Side-chain recognition between an antibody Fv and an SCP2 domain-containing protein

The target is an SCP2 domain-containing protein, represented by this sequence: MTDATVTPQMVFDQMPSRFLPEAAGKTRATVQIELSGEQGGVWTVRIAEGRCAVHSGAADKPDVVMSATAEDYVKIRIGRLDPIKAAMPGGALTIKGSYGVAIKFAKMFRRDT

The starting design is an antibody Fv: VH: QVQLQESGPGLVKPSETLSLTCTVSGFPVSEIFWHWVRQAPGKGLEWLGVIIGGRLTNYNTPFTSRLTISVDTSKNQFSLKLSSVTAADTAVYYCAREDDDALAHWGQGTLVTVSS VL: EIVLTQSPDFQSVTPKEKVTITCRASQSVIRFLHWYQQKPDQSPKLLIKHISELVSGIPSRFSGSGSGTDFTLTINSLEAEDAATYYCQQNWEYPVTFGQGTKLEIK

The predicted pose of the binder on its target:
């Protein structure tokens, strides 16, 4: 029942504790995530000075905006959907702005097995 | 010192496939962002597509059915194939590397003429 | 698709003059607006990235400004070697698009 109990809010609440400062290095980025459907919403993740802060709501000038359904985003974060395949045209994840920041962002968080 | 060099036939017959290779030195082709851009004689720049991390592709809308961009890591090359060409595909073709969101490194360009 | 419209299409200029080229986007590109110079029979050359970040090795007479949908490339004291075609380019969203170009010639 692990998939059914993981929500977008839980994913965002855990981001600071899963953050890998060494992987972020000197990166400064504002990442906006827009999730549609049940339990969806808009979150902004700010990366700076080896720290990760998460806020509800949109950013004024995001470096990247990632959009998906809440269900698909959770599947990506728990390893049930390949993020590269999801980001292809027509896939589950839509990206605007810096794909470079998006790729770095994906590497900045610990994956549990 | 990243260097890019386009190569391929300069003349292609209508309805055939235009095939170009970009040879990369100074950086692994399997990483980051590699673009193709073209410029018809006397015209502006037209983006064709990108391959990211050797796997993720995005093509300009008019070309989605005809364009393939791929990498060959053993030769440190990436390539363009454009099928079913017409005279409208006559252009100088550039390969380029994206760095920090912008196209910082360009090949010298190669003219491809589509003619009978 | 985001359309970039440059102005003017062509400008005949005198050395030492200040030159201004504009680029208008059909929708906001945030900071994903870059400028290129292309001399005859040469590849494009990146001048400025992210609106105003001057690329290493580019003369300081070049500068960029603007925000949202309206952007400007400025050459503060034109040199003869600056005769070229200039393009703006966005990559906020795919497809990547270029402006139609602005050709500068020396009087």
């Amino acid at each position: 029942m692990t998939d059914a109990t993981v929500t977008p809010q839980m994913v965002f609440d855990q981001m600071p504790s899963r953050f890998l400062p060494e992987a972020a290095g000197k990166t400064r980025a504002t990442v906006q995530i827009e999730l549609s459907g049940e339990q969806g919403g808009v979150w902004t993740v700010r990366i700076a000075e080896g720290r990760c802060a998460v806020h509800s709501g949109a950013a004024d000038k995001p470096d990247v905006v990632m959009s998906a359904t809440a269900e698909d985003y959770v599947k990506i974060r728990i390893g049930r959907l390949d993020p590269i395949k999801a980001a292809m045209p027509g896939g589950a994840l839509t990206i605007k702005g810096s794909y470079g920041v998006a790729i770095k962002f994906a590497k900045m968080f610990r994956r549990d097995t | 010192q990243v260097q890019l060099q386009e190569s391929g036939p300069g003349l292609v017959k209508p309805s055939e496939t235009l095939s170009l290779t970009c040879t990369v030195s100074g950086f692994p082709v399997s990483e980051i962002f590699w673009h193709w851009v073209r410029q018809a004689p006397g015209k502006g720049l037209e983006w064709l597509g990108v391959i990211i991390g050797g796997r993720l592709t995005n093509y300009n809308t008019p070309f989605t059915s005809r364009l393939t961009i791929s990498v060959d890591t053993s030769k440190n090359q990436f390539s363009l194939k454009l099928s079913s060409v017409t005279a409208a595909d006559t252009a100088v073709y550039y390969c380029a590397r994206e760095d920090d969101d912008a196209l910082a490194h360009w090949g010298q360009g190669t003219l491809v003429t589509v003619s009978s | 698709e985001i359309v970039l419209t440059q102005s003017p299409d062509f400008q005949s200029v005198t050395p030492k003059e200040k030159v201004t080229i504009t680029c208008r986007a059909s929708q906001s590109v945030i900071r994903f607006l870059h400028w290129y110079q292309q001399k005859p029979d040469q590849s494009p050359k990146l001048l400025i990235k992210h609106i105003s970040e001057l690329v290493s090795g580019i003369p300081s007479r070049f500068s960029g400004s603007g925000s949202g949908t309206d952007f400007t490339l400025t050459i503060n004291s034109l040199e003869a070697e600056d005769a070229a075609t200039y393009y703006c380019q966005q990559n906020w969203e795919y497809p990547v698009t270029f402006g139609q170009g602005t050709k500068l010639e020396i009087k």

Every structure and every verdict on binding here comes from calculation, not experiment. The prefixes H: and L: mark the binder's heavy and light chains, and unprefixed residues belong to the target. Numbering runs sequentially along each chain rather than following an antibody scheme.

The starting design straddles the target segment from K96 to G100. On the light-chain side, L:F32 rests against D63, G97 and S98, while L:W92 covers V65, K96 and G97 and shares a backbone hydrogen bond with G97. Salt bridges join L:R31 to D63 and L:E93 to K96, and L:I30 meets K61. H:F33, H:I52 and L:Y94 gather around the helical residue Y99, and H:D101 hydrogen-bonds to S98. CDR-H2 also reaches I84, A87 and P89. Each mutant is compared with the incumbent, the best design so far.

1. H:R55I replaces a CDR-H2 arginine that lies against I84. Predicted binding is essentially unchanged, and the starting design remains the incumbent. The isoleucine only grazes I84 and M88, so its hydrophobic surface probably finds little to bury.

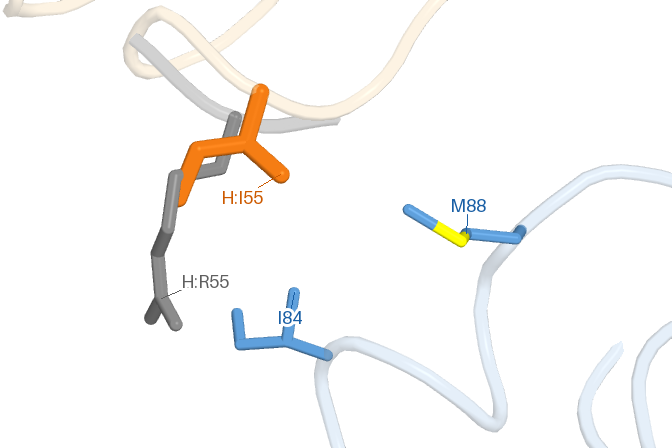
H:R55I beside I84 and M88, with the old side chain gray, the new one orange and target residues blue. Here and below, any dashes link polar atoms that lie close in one sampled model; a bond that most other predictions lack is treated as absent in the text.

2. L:F32Y adds a hydroxyl to the CDR-L1 ring that rests on D63, G97 and S98. The result is a large predicted loss, and the mutation is dropped. The model cannot place this mutant reliably, so its contacts offer no explanation. One possibility is that the site has no room for a polar extension of the ring.

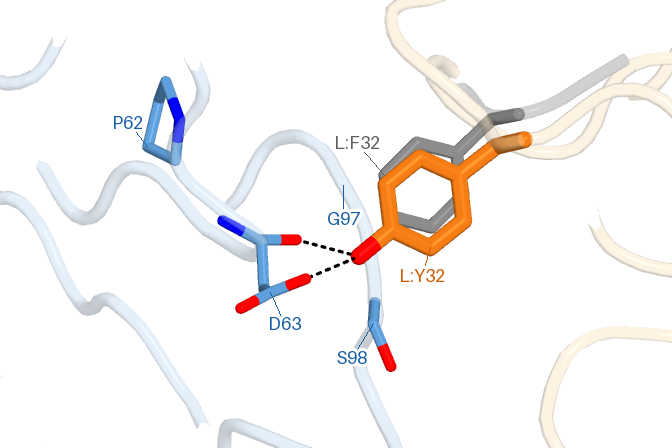
L:F32Y with target residues P62, D63, G97 and S98.

3. H:N58V puts a branched, nonpolar side chain in place of the CDR-H2 asparagine that contacts P89. The calculation disfavors it, and asparagine stays. No dependable bound arrangement emerges, leaving it a conjecture that the amide's shape or polarity suits this loop better.

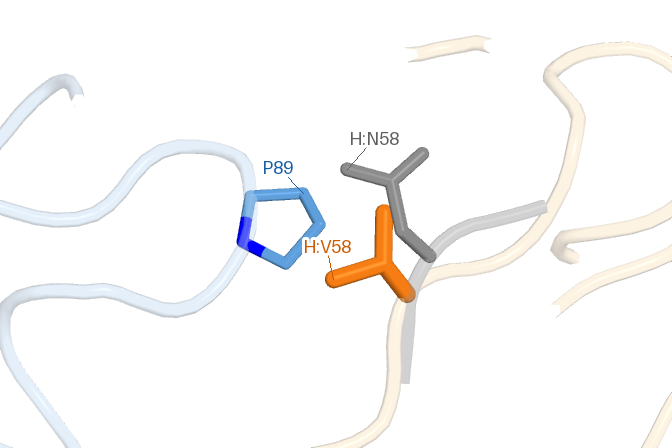
H:N58V with target residue P89.

4. H:D101I exchanges the CDR-H3 aspartate, a hydrogen-bond partner of S98, for isoleucine. By the model, this mutant is far less likely to bind, and it is set aside. Its placement is uncertain, but a hydrocarbon side chain cannot accept a hydrogen bond, which plausibly contributes to the loss.

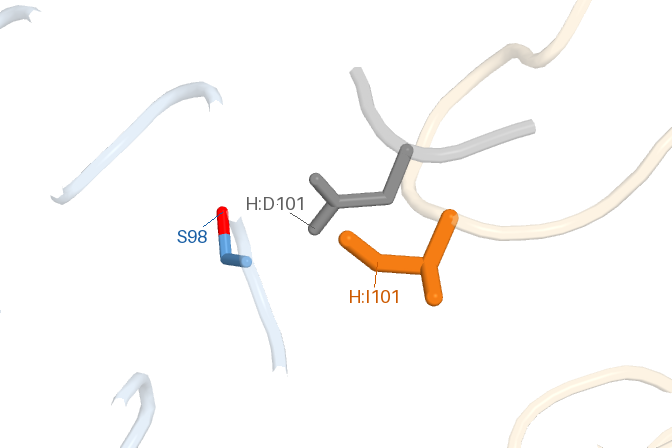
H:D101I with target residue S98.

5. H:G53L adds a side chain at a CDR-H2 position with no persistent target contact. It brings a large predicted gain and becomes the incumbent. The leucine settles against I103, H:F33 now reaches I103 too, and H:R55 forms a salt bridge with D82. Covering this hydrophobic helix residue is the likely benefit, perhaps helped by better seating of the whole loop.

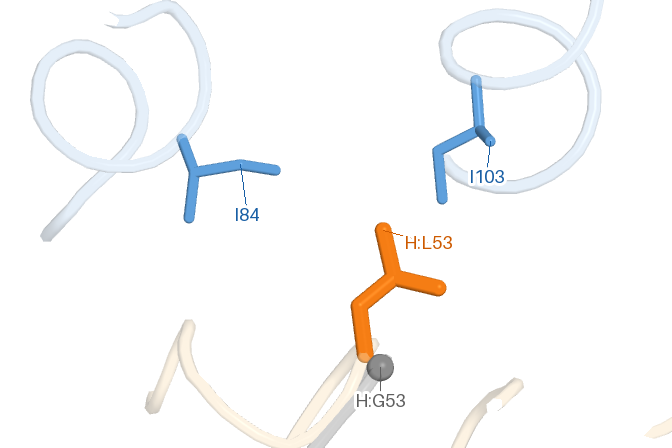
H:G53L with target residues I84 and I103.

6. L:Y94K substitutes lysine for the CDR-L3 tyrosine that leans on Y99. The calculation favors the change, which is carried forward with H:G53L. The lysine merely brushes Y99, and H:L56 loses a contact with I84, so the contacts do not account for the gain. The bulky ring may have been an awkward neighbor for Y99.

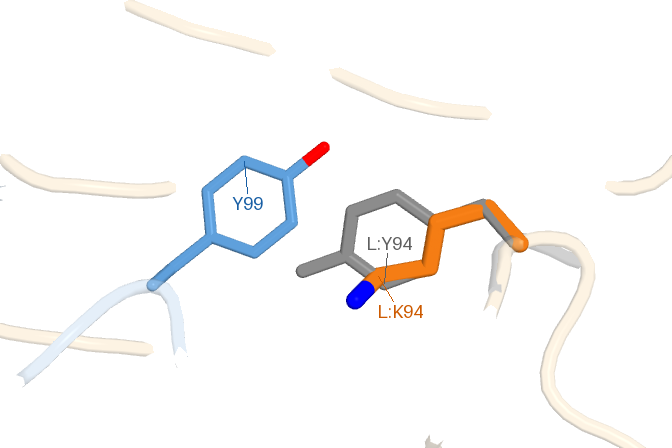
L:Y94K with target residue Y99.

7. L:F32R places a long, positive side chain where phenylalanine meets D63, G97 and S98. It is strongly disfavored by the calculation, and the incumbent stands. Arginine hardly engages those residues, despite the negative charge on D63. Although L:K94 gains contact with Y99, H:D101 loses both its hydrogen bond and its packing with S98. The longer polar group appears to disturb the neighboring interface as well as its own site.

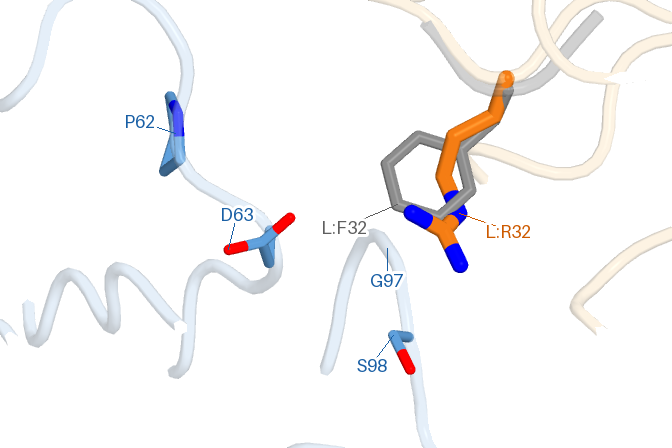
L:F32R with target residues P62, D63, G97 and S98.

8. L:F32P replaces the same ring over D63, G97 and S98 with compact proline. A predicted loss follows, and phenylalanine is retained. Proline makes no lasting target contact, and L:E93 loses its packing against K96, though L:K94 again meets Y99. The penalty is smaller than with tyrosine or arginine, suggesting that vacating this site costs less than forcing a longer, polar group into it.

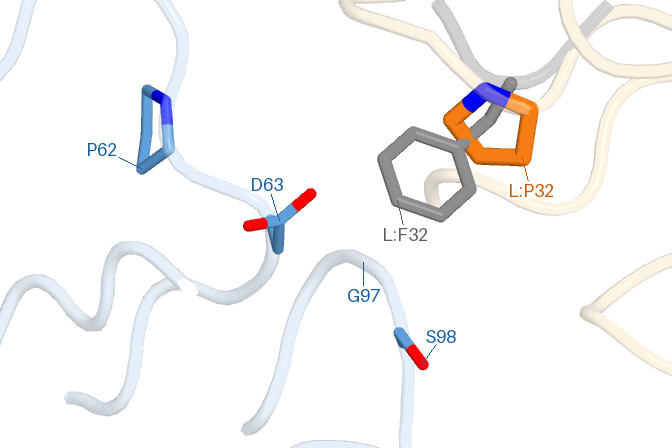
L:F32P with target residues P62, D63, G97 and S98.

9. H:F33I trades the CDR-H1 ring that touches Y99, G100 and I103 for a smaller aliphatic group. The model finds this mutant more likely to bind, and the mutation joins H:G53L/L:Y94K in the incumbent. Isoleucine keeps Y99 and I103 but gives up G100, while H:L56 gains contact with Y99. Reduced bulk may let the heavy-chain loops close more comfortably around the helix.

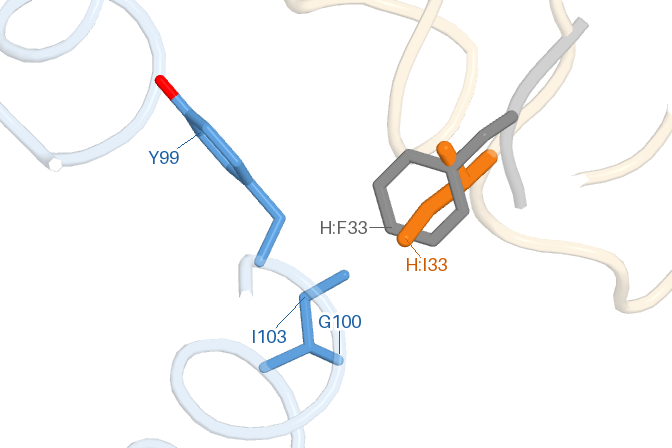
H:F33I with target residues Y99, G100 and I103.

10. H:L56H introduces a polar ring where a CDR-H2 leucine spans A87, M88 and Y99. The outcome is a predicted loss, so leucine stays. Histidine holds on to A87 and M88 and adds a hydrogen bond to the A87 backbone, but the Y99 contact disappears, as does the salt bridge from H:R55 to D82. The new bond apparently cannot repay those losses and the cost of stripping water from a polar group.

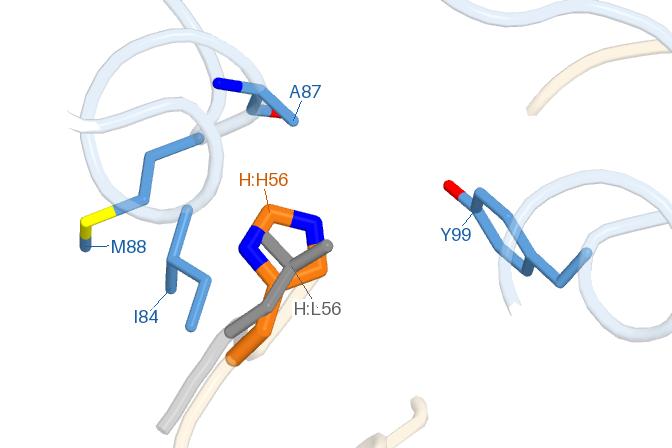
H:L56H with target residues I84, A87, M88 and Y99.

11. H:T57L enlarges a CDR-H2 residue that skims M88 and P89. The calculation is indifferent, and the incumbent is kept. Leucine touches the same pair just as lightly, while H:L56 loses its packing with M88 and Y99. H:57 seems peripheral, though the contacts do not show why its neighbor's losses carry no evident cost.

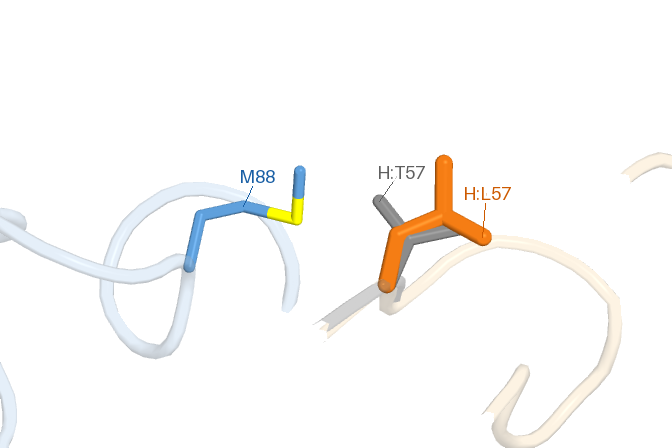
H:T57L with target residue M88.

12. H:R55S shortens the arginine that now pairs with D82 and lies against I84. By the model, binding is about as likely as before, and arginine remains. Serine makes only glancing contact with I84 and M88. The salt bridge probably contributes little net energy, as is common for charge pairs that compete with water.

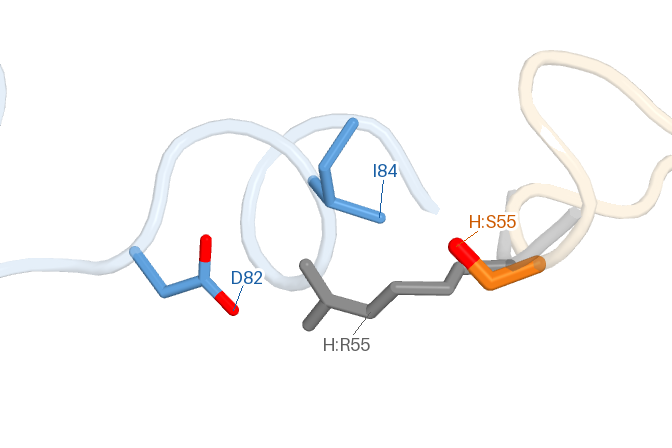
H:R55S with target residues D82 and I84.

13. L:K94G removes the lysine side chain that brushes Y99. Neither a gain nor a loss is predicted, and lysine is kept. Glycine has no sustained target contact, and H:L56 loses its hold on Y99. This suggests that the earlier benefit of L:Y94K comes from removing tyrosine rather than adding a charge.

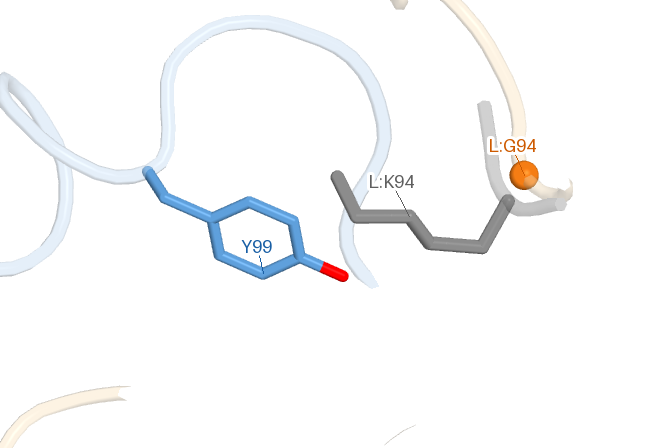
L:K94G with target residue Y99.

14. L:N91S trims a CDR-L3 asparagine in faint contact with G97. The mutant is level with the incumbent in the calculation and is not adopted. Serine meets G97 just as faintly, so neither side chain is likely to contribute much directly.

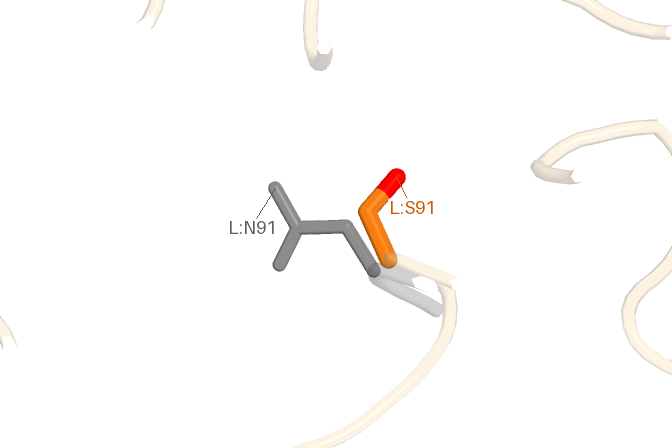
Close-up of L:N91S, with no target residue near enough to be drawn.

15. L:R31H puts histidine in place of the CDR-L1 arginine that forms a salt bridge with D63. Predicted binding holds steady, as does the incumbent. Histidine sits lightly against K61, P62 and D63 without the bridge, implying that this charge pair is also dispensable.

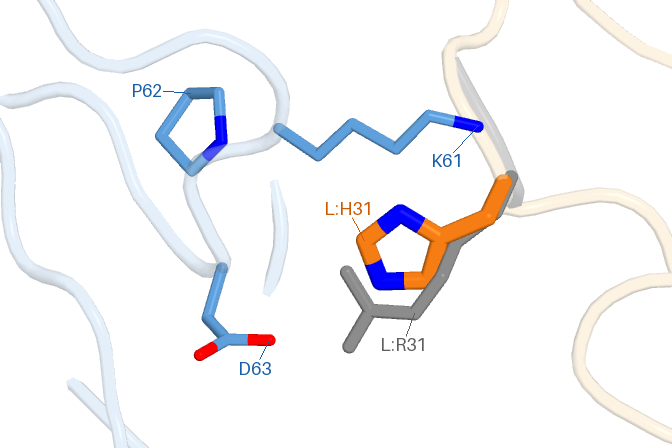
L:R31H with target residues K61, P62 and D63.

The best design of the series is H:F33I/H:G53L/L:Y94K, which shows a large predicted gain over the start and has a confidently modelled interface.

Its sequence is: VH: QVQLQESGPGLVKPSETLSLTCTVSGFPVSEIIWHWVRQAPGKGLEWLGVIILGRLTNYNTPFTSRLTISVDTSKNQFSLKLSSVTAADTAVYYCAREDDDALAHWGQGTLVTVSS VL: EIVLTQSPDFQSVTPKEKVTITCRASQSVIRFLHWYQQKPDQSPKLLIKHISELVSGIPSRFSGSGSGTDFTLTINSLEAEDAATYYCQQNWEKPVTFGQGTKLEIK

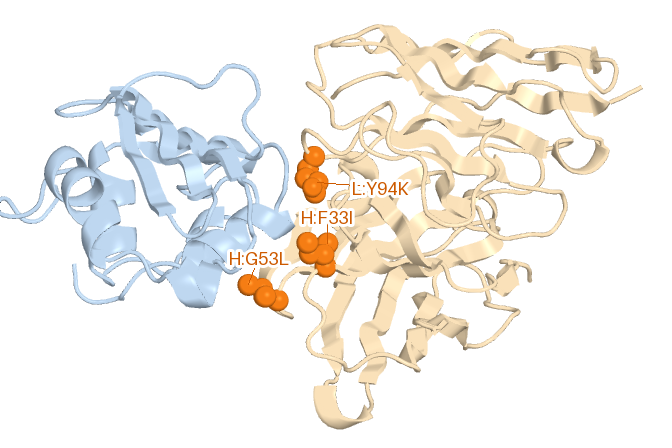
The final complex, with the target pale blue, the binder pale orange and the side chains that differ from the start as orange spheres.

Against this target, the predictions favor aliphatic side chains fitted around the helix bearing Y99 and I103. Leucine at H:53 gives the largest gain, isoleucine is preferred to phenylalanine at H:33, and leucine is preferred to histidine at H:56, where it also reaches A87 and M88. At L:94, lysine is favored over tyrosine, and glycine serves about as well.

Around G97 and S98, the model favors phenylalanine at L:32 and a hydrogen-bonding aspartate at H:101. Beside P89, it prefers asparagine to valine at H:58. L:W92 and L:E93 keep their contacts around K96, but no mutant tests their importance.

H:55, H:57, L:31 and L:91 tolerate the substitutions tried, and the salt bridges to D63 and D82 each appear optional. The changes to avoid, by these predictions, are extending or removing the ring at L:32, making H:101 or H:58 nonpolar, and trading the leucine's fit at H:56 for a hydrogen bond.